# Side-chain replacements in an antibody Fv against an Archaeoglobales GIY-YIG domain-containing protein

The target is a GIY-YIG domain-containing protein from Archaeoglobales.

Target sequence: MVKGRSYILVLKLDRESIVEVGALGKIVFKPGYYLYVGSAKVGVSRICRHFRREKKLKWHIDYLSVVAEPLHAYLFHREECDVAAMLAERFECIPRFGCSDCLCRSHLFYSAKLPTFHAPILRPEDCR

Starting Fv, numbered sequentially along each chain: VH: EVQLVESGGGLVQPKGSLKLSCAASGFTDKRYVDNWVRQAPGKGLEWVARIFGEEANYATYYADSVKDRFTISRDDSQSMLYLQMNNLKTEDTAMYYCVRKIVEKNDYLPNDGFDYWGQGTLVTVSA VL: DIQMTQSTSSLSASLGDRVTISCRASQDIYNELNWYQQKPDGTVKVLIYYASNLQSGVPSRFSGSGSGTDYSLTISNLEQEDIATYFCQQTVSTGYTFGGGTKLEIK

Structure prediction before any mutation:
């Protein structure tokens, strides 16, 4: 079983989409790849939830994952906020997305190219 | 070409304060993560503090040994890194190195190599 | 906190030798380990990142290996310029803990 303290979920968006993200309101998402940082402290089941399209909309990421295809997740033994801060150095961010417990600007990032990381990968087939 | 130059070290008494500076020059990249690393005389290396860039709201992290006494900060417009050291102890006596990691757009997370090191500035805490 | 142990504090070898420096972590660090060289004049540079990746500009006689809790730095065909102290470092946790160092001398 793959383990970690935090994760990066990679999603693909094929076309520009306008998504209402809870209290954040309507956000225009350009096509490309999105990187979402979350906590894996309670295990991989939370990550596997993101691979399902039919779910209750609880977190900001749930609204995006309805239109964007979740590809896989990378697992890290770093704290969630540290991973978000490090992604902010590398990638354009979606401000105030999913960062209720951190001092970071965002937990959602954008890349025009498919990014890769030197970390264990959790794929949808690992969640069956 | 690329250079990190520390300054501000010196002799200080216990419970005193000192502010270290690090001037960066020759770097063309706009995104980096900066650190202070220290080495007590005759001892090994010890990470002290880390500061991220503007996109990460300048998030900071500290070693337990210096938490609440030291403050790392940076001024991107002047290419400076700082370490404010308060309530100094004899255990803080060390060479202090300014360390920079250049952040690339893709790959190498969790590659946190400390890419560039300065020559160091000596801090001596002595009664 | 993750403790990093370099059990050999100093090591002597001859020019041309193959030298291996060991580093052990107190828990699994998932290959998040770097190696640094500190020359006698105090200058420091990174040699290896993520356990086995050679930093650009570092001679190919340096290599890193290991996994889990046990890691090694190998220097093949030892040269005079390799006189230095070598440190491992974990990057899994915010502590970024270094090993105690291994001083390499040439006889």
């Amino acid at each position: 079983m793959v383990k970690g303290r935090s994760y990066i979920l990679v999603l693909k968006l094929d076309r520009e989409s306008i998504v209402e993200v809870g209290a954040l309101g309507k956000i225009v998402f350009k096509p490309g790849y999105y990187l979402y940082v979350g906590s894996a402290k309670v295990g991989v089941s939370r990550i596997c939830r993101h691979f399902r399209r039919e779910k209750k909309l609880k977190w900001h990421i749930d609204y995006l994952s309805v239109v964007a295809e979740p590809l896989h997740a990378y697992l890290f033994h770093r704290e969630e906020c540290d991973v978000a801060a490090m992604l902010a150095e590398r990638f354009e961010c979606i401000p105030r997305f999913g960062c209720s417990d951190c001092l970071c600007r965002s937990h959602l990032f954008y890349s025009a190219k498919l990014p890769t990381f030197h970390a264990p990968i959790l794929r949808p087939e690992d969640c069956r | 070409e690329v250079q990190l130059v520390e300054s501000g070290g010196g002799l200080v008494q216990p419970k005193g304060s000192l502010k270290l500076s690090c001037a960066a020059s020759g770097f063309t990249d706009k995104r980096y993560v900066d650190n202070w690393v220290r080495q007590a005389p005759g001892k090994g290396l010890e990470w002290v503090a880390r500061i991220f860039g503007e996109e990460a709201n300048y998030a900071t992290y500290y070693a337990d040994s210096v938490k609440d006494r030291f403050t790392i900060s940076r001024d991107d417009s002047q290419s400076m890194l700082y370490l404010q050291m308060n309530n100094l102890k004899t255990e803080d006596t060390a060479m202090y190195y300014c360390v920079r990691k250049i952040v690339e757009k893709n790959d190498y997370l969790p590659n946190d190599g400390f890419d560039y090191w300065g020559q160091g500035t000596l801090v001596t805490v002595s009664a | 906190d993750i403790q990093m142990t370099q059990s050999t504090s100093s090591l002597s070898a001859s020019l041309g030798d193959r030298v291996t420096i060991s580093c052990r972590a107190s828990q699994d660090i998932y290959n998040e380990l770097n190696w640094y060289q500190q020359k006698p004049d105090g200058t420091v540079k990174v040699l290896i990142y993520y356990a086995s990746n050679l930093q650009s500009g570092v001679p190919s006689r340096f290599s890193g290996s290991g996994s889990g809790t046990d890691y090694s730095l190998t220097i093949s065909n030892l040269e005079q310029e390799d006189i230095a102290t070598y440190f491992c470092q974990q990057t899994v946790s915010t502590g970024y803990t270094f090993g105690g160092g291994t001083k390499l001398e040439i006889k």

All structures and binding effects are predicted in silico rather than measured.

## VH Gly53Ile

The VH Gly53Ile mutant is a poorer predicted binder than the starting design, which remains the baseline. The glycine, in CDR-H2, hydrogen-bonds through its backbone to Glu89 on a target helix. The mutant has no reliable bound model, possibly because this close approach leaves no room for a branched side chain.

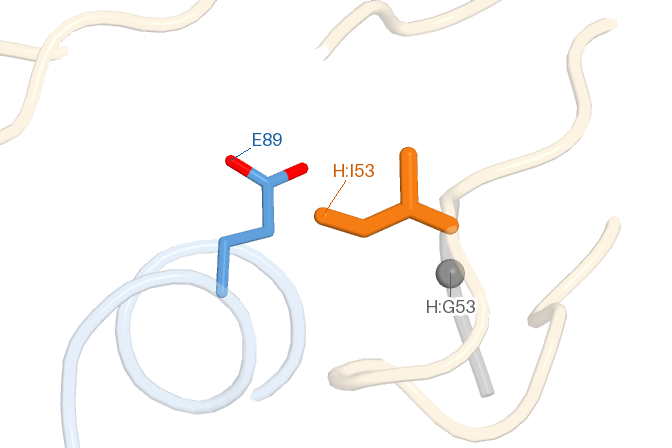
VH Gly53Ile beside target Glu89, with the old side chain in gray, the new one in orange and target residues in blue. Only one of the repeated predictions is pictured each time, with dashes for its possible hydrogen bonds; the discussion ignores those that don't recur across predictions.

## VH Tyr32Phe + Phe52Asn + Leu109Pro

Predicted binding is weaker with VH Tyr32Phe + Phe52Asn + Leu109Pro. In the baseline, VH Tyr32 only grazes target Glu89, while VH Phe52 rests on target Ala85 and Met86. VH Leu109, in CDR-H3, lies against target Met86, Arg90 and Phe117 and pairs with the His118 backbone. Asparagine offers less nonpolar surface and proline lacks an amide hydrogen, but the mutant's placement is uncertain and neither can be singled out.

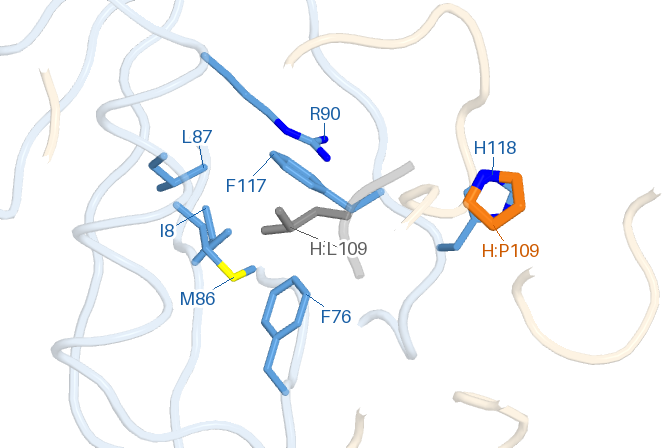
VH Leu109Pro overlaid on the baseline pose, near target Met86, Arg90, Phe117 and His118.

## VH Phe52Lys + Asn106Tyr + Asp107Ala

VH Phe52Lys + Asn106Tyr + Asp107Ala underperforms in silico and yields no dependable complex. Lysine puts a charge where VH Phe52 covers nonpolar helix surface, which may be costly. In CDR-H3, Asn106 only brushes target Lys113, and Asp107 bonds to target Arg90 through its backbone. Alanine could keep that bond, but removes a negative charge near the arginine.

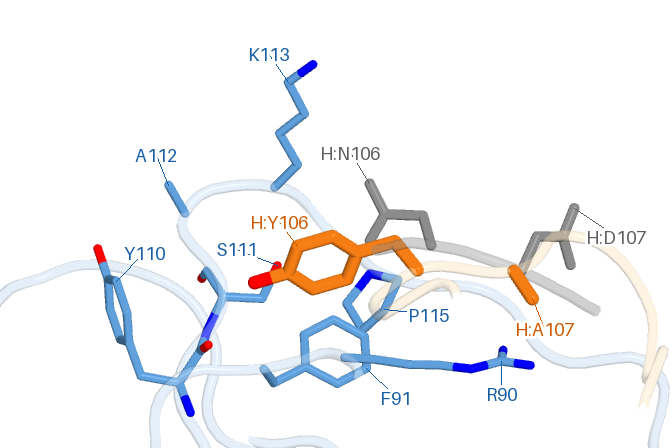
VH Asn106Tyr + Asp107Ala overlaid on the baseline pose, near target Arg90, Phe91 and Lys113.

## VH Arg31Asn + Ala56Ser + Leu109Ile

The combination VH Arg31Asn + Ala56Ser + Leu109Ile is expected to hurt binding. VH Arg31, in CDR-H1, hydrogen-bonds to the target Glu89 backbone, which asparagine may be too short to reach. Serine adds polarity where VH Ala56 meets target Ala85, and isoleucine branches closer to the CDR-H3 backbone than leucine does. Without a trustworthy pose, these explanations remain tentative.

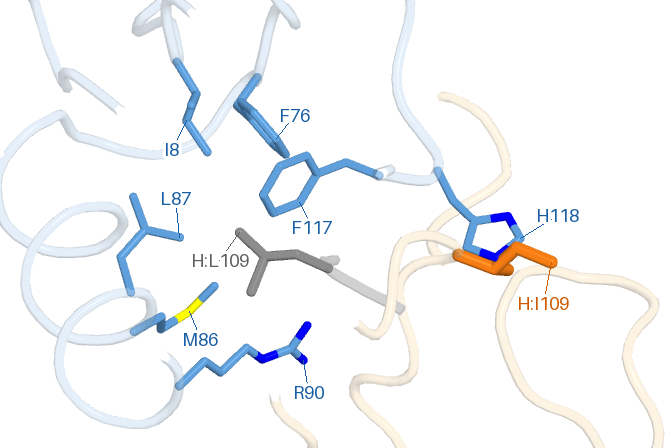
VH Leu109Ile overlaid on the baseline pose, near target Met86, Arg90, Phe117 and His118.

## VH Val103Asp

VH Val103Asp gives a poorer predicted binder. The CDR-H3 valine sits against target Glu89 and Arg90, and the aspartate mutant cannot be placed with confidence. Although a carboxylate could pair with the arginine, lost nonpolar contact and repulsion from the glutamate may outweigh that benefit.

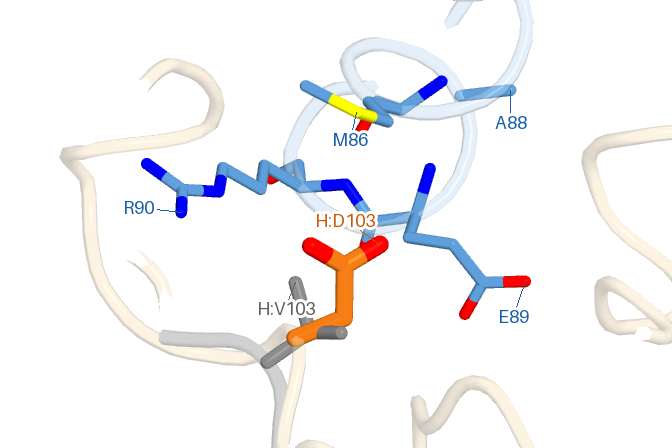
VH Val103Asp overlaid on the baseline pose, near target Glu89 and Arg90.

## VH Arg31Tyr + Asn106Ile + Leu109Ile

With VH Arg31Tyr + Asn106Ile + Leu109Ile, predicted binding is weaker and no convincing pose emerges. The arginine that bonds to the target Glu89 backbone is again removed, and the leucine beside target Phe117 is again reshaped. VH position 106, near target Lys113, becomes nonpolar. The individual effects cannot be separated.

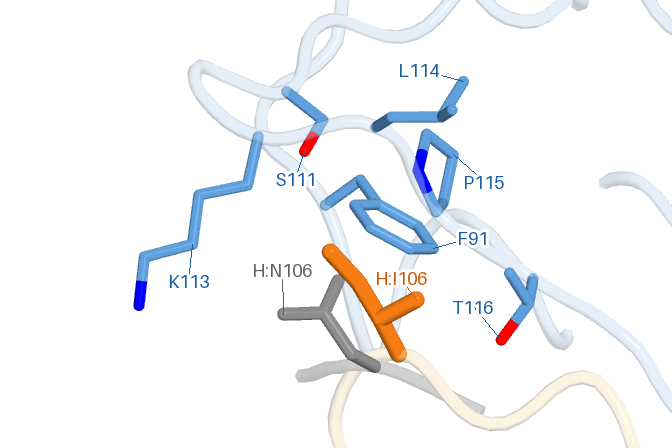
VH Asn106Ile overlaid on the baseline pose, near target Phe91, Lys113 and Pro115.

## VH Tyr108Glu

The VH Tyr108Glu mutant underperforms the baseline in silico. This CDR-H3 tyrosine makes only glancing contact with target Arg90, Thr116 and His118, so the contacts do little to explain why the mutant lacks a reliable pose. The ring may support the loop's shape in a way that a flexible, charged side chain cannot.

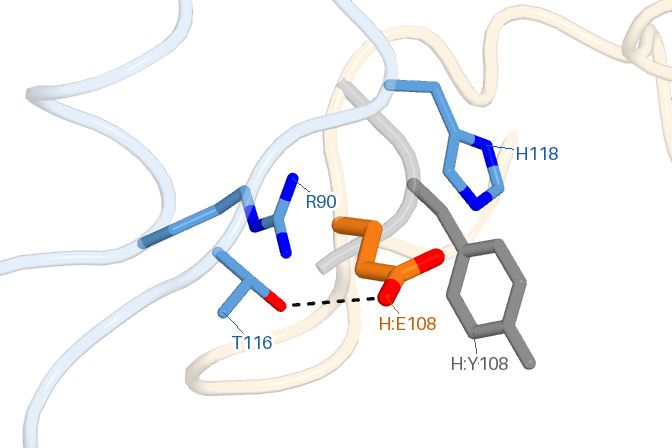
VH Tyr108Glu with target Arg90, Thr116 and His118.

## VH Phe52Met

On its own, VH Phe52Met is expected to hurt binding. Methionine remains hydrophobic, yet the resulting complex is poorly determined. This suggests that target Ala85 and Met86 suit a flat, rigid ring, consistent with the asparagine and lysine mutants at this position.

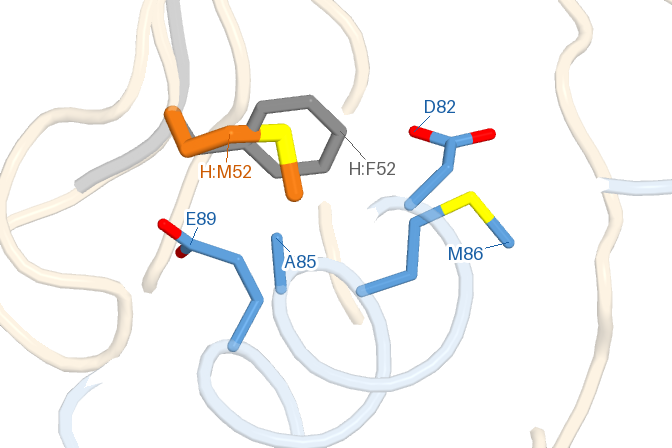
VH Phe52Met overlaid on the baseline pose, near target Ala85 and Met86.

## VH Tyr108Phe

VH Tyr108Phe is a better predicted binder and becomes the baseline. Without the hydroxyl, the ring settles against target His118. The VH Glu54 backbone gains a hydrogen bond to target Arg105, and framework VH Tyr61 bonds to the backbone of target Cys81 and Asp82. VH Asp107 loses its backbone bond to target Arg90. The benefit may therefore reflect a wider adjustment of the interface.

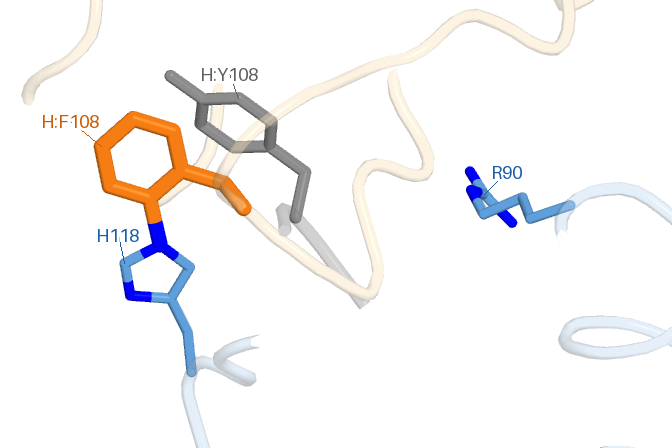
VH Tyr108Phe with target Arg90 and His118.

## VH Glu54Tyr + Leu109Gln

Predicted binding is much stronger with VH Glu54Tyr + Leu109Gln, and both replacements are carried forward. VH Tyr54 keeps the backbone bond to target Arg105 and also lies against that residue, an arrangement suited to an aromatic ring. VH Gln109 contacts target His118, giving up leucine's backbone bond there and its packing with target Arg90 and Phe117.

CDR-H3 appears to rearrange, with Phe108 leaving target His118 for Phe91, Lys113 and Pro115. VH Arg50 gains a salt bridge to target Asp82 and VH Asn57 a hydrogen bond to target Arg105, while VL Glu32 loses its salt bridge to target Arg78. Neither replacement is tested alone, so the credit belongs to the pair.

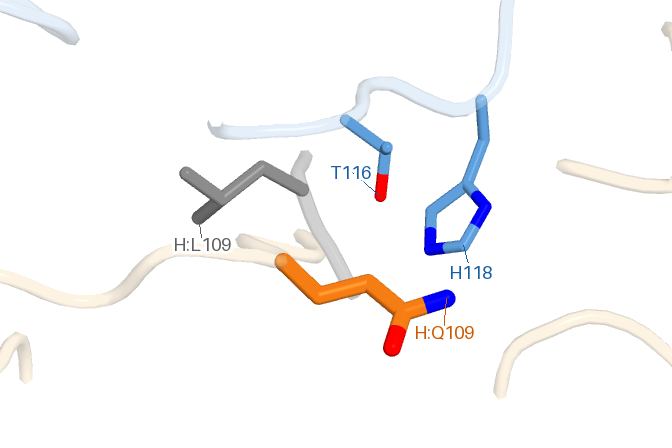
VH Leu109Gln near target Thr116 and His118, with the previous binder overlaid on the new pose.

## VH Phe108Tyr + Asn111Asp + VL Val92Ser

The mutant VH Phe108Tyr + Asn111Asp + VL Val92Ser outperforms in silico and becomes the baseline. The restored VH Tyr108 keeps phenylalanine's new contacts, including a backbone pairing with target Thr116. VH Asp111 retains a backbone bond to target Arg90 and adds a plausibly favorable negative charge nearby.

VL Ser92, in CDR-L3, largely relinquishes valine's contact with target His77, which VL Ile2, Gln27 and Asp28 now engage. The bond from VH Asn57 to target Arg105 is lost. No individual replacement can be credited with the gain.

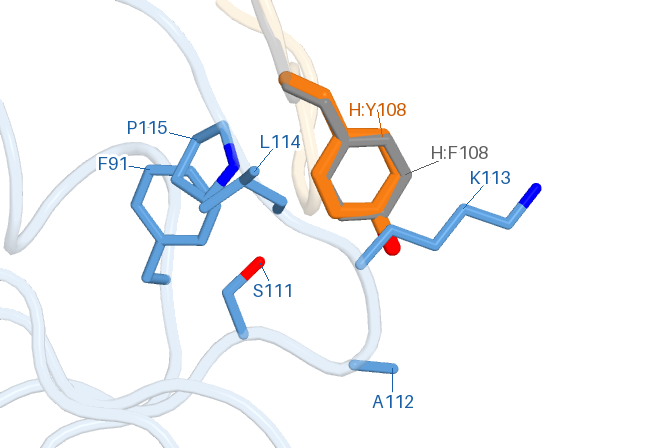
VH Phe108Tyr with target Phe91, Lys113 and Pro115.

## VH Arg31Lys + Asn106Phe

VH Arg31Lys + Asn106Phe is a poorer predicted binder than the baseline. Lysine preserves the charge but loses arginine's hydrogen bond to the target Glu89 backbone. VH Asn106 pairs with the target Arg90 backbone, whereas phenylalanine makes no persistent contact. VH Asp107 also loses contact with target Arg90, and VH Tyr108 with target Lys113 and Thr116, suggesting that CDR-H3 loosens.

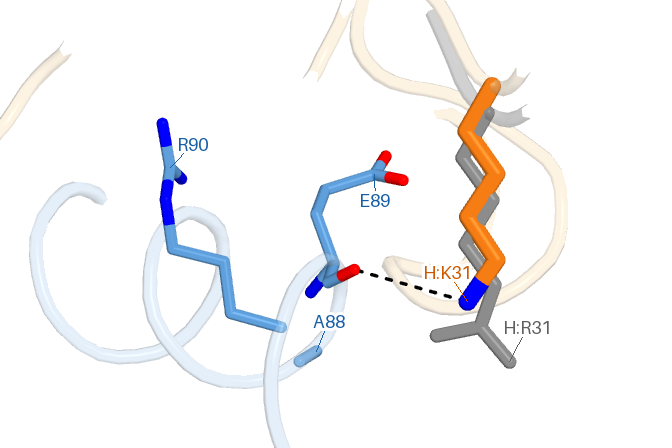
VH Arg31Lys with target Ala88, Glu89 and Arg90.

## VL Tyr96Phe

Predicted binding weakens with VL Tyr96Phe. This CDR-L3 tyrosine hydrogen-bonds to target Arg78, whereas phenylalanine only skims target Arg78 and Asp82. The salt bridge from VH Arg50 to target Asp82 disappears, as do the contacts of VL Thr94 with target Glu79. The hydroxyl thus appears to organize a local polar network.

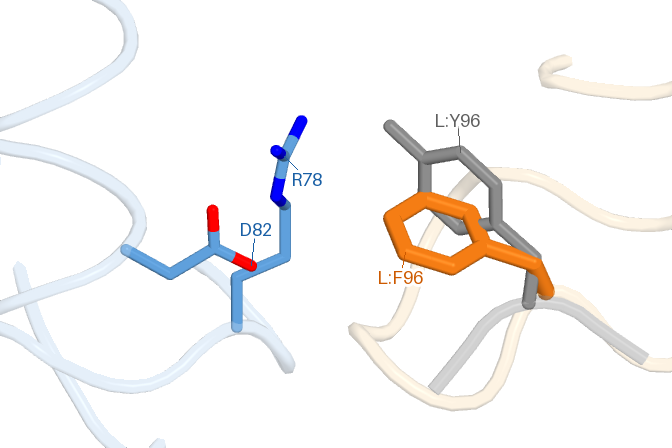
VL Tyr96Phe with target Arg78 and Asp82.

## VH Tyr32Lys + Pro110Thr + VL Tyr50Trp

VH Tyr32Lys + Pro110Thr + VL Tyr50Trp underperforms in silico, leaving the baseline unchanged. VH position 32 remains marginal at target Glu89, and VL Trp50 contacts target His118 as tyrosine does. VH Thr110 keeps proline's contact with target Arg90 but loses Phe117. Contacts also lapse from VH Asp107, VL Gln27 and VL Thr94 to target Arg90, His77 and Glu79, respectively. Losing proline's rigidity may contribute, although that replacement is not isolated.

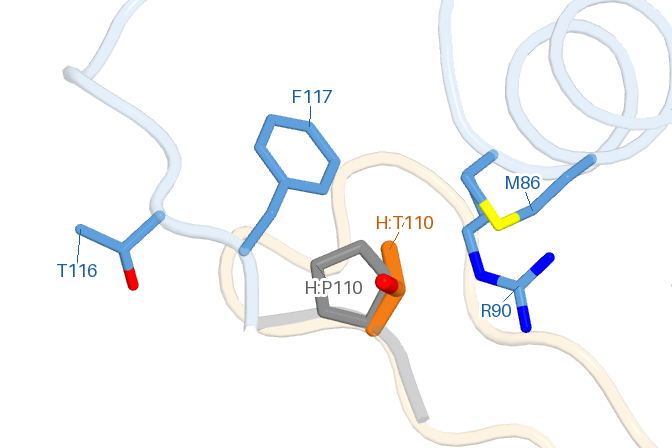
VH Pro110Thr with target Met86, Arg90, Thr116 and Phe117.

## What the predictions favor

The best design carries VH Glu54Tyr + Leu109Gln + Asn111Asp + VL Val92Ser. It is a far better predicted binder than the starting Fv, with a confidently modelled interface.

Final sequence: VH: EVQLVESGGGLVQPKGSLKLSCAASGFTDKRYVDNWVRQAPGKGLEWVARIFGYEANYATYYADSVKDRFTISRDDSQSMLYLQMNNLKTEDTAMYYCVRKIVEKNDYQPDDGFDYWGQGTLVTVSA VL: DIQMTQSTSSLSASLGDRVTISCRASQDIYNELNWYQQKPDGTVKVLIYYASNLQSGVPSRFSGSGSGTDYSLTISNLEQEDIATYFCQQTSSTGYTFGGGTKLEIK

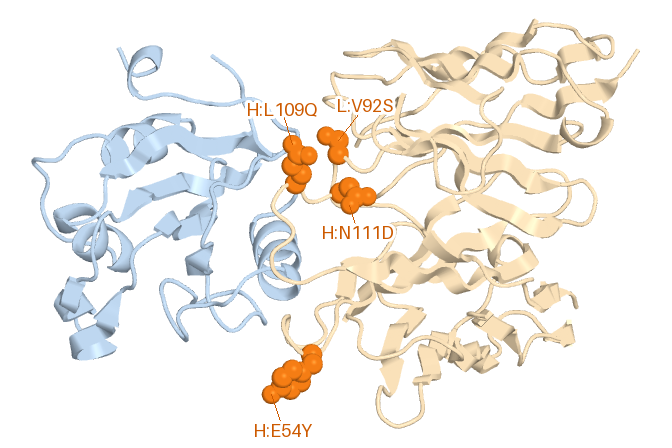
The final complex, with the target in pale blue, the binder in pale orange and side chains differing from the start as orange spheres.

Along the target helix bearing Ala85, Glu89 and Arg90, the predictions favor an aromatic ring at VH 52, glycine at VH 53 and a nonpolar valine at VH 103. VH Arg31 reaches the target Glu89 backbone, and VH Arg50 pairs with target Asp82. Near target Arg105, VH Tyr54 is favored together with the more distant VH Gln109.

In CDR-H3, the preferred arrangement sets a ring at position 108 against target Phe91, Lys113 and Pro115, and Pro110 against target Phe117. VH Asn106 and Asp111 bond to target Arg90 through their backbones, while VH Asp112 forms salt bridges with target Arg78 and Arg90. VL covers target His77 and His118 and supplies the Tyr96 hydroxyl to target Arg78.

The predictions most clearly disfavor bulk at VH 53, acidic residues at VH 103 or 108, methionine at VH 52 and loss of the VL Tyr96 hydroxyl. Replacements at VH 31, 106 and 110 also accompany weaker predicted binding, but only in combinations, so that evidence is less certain.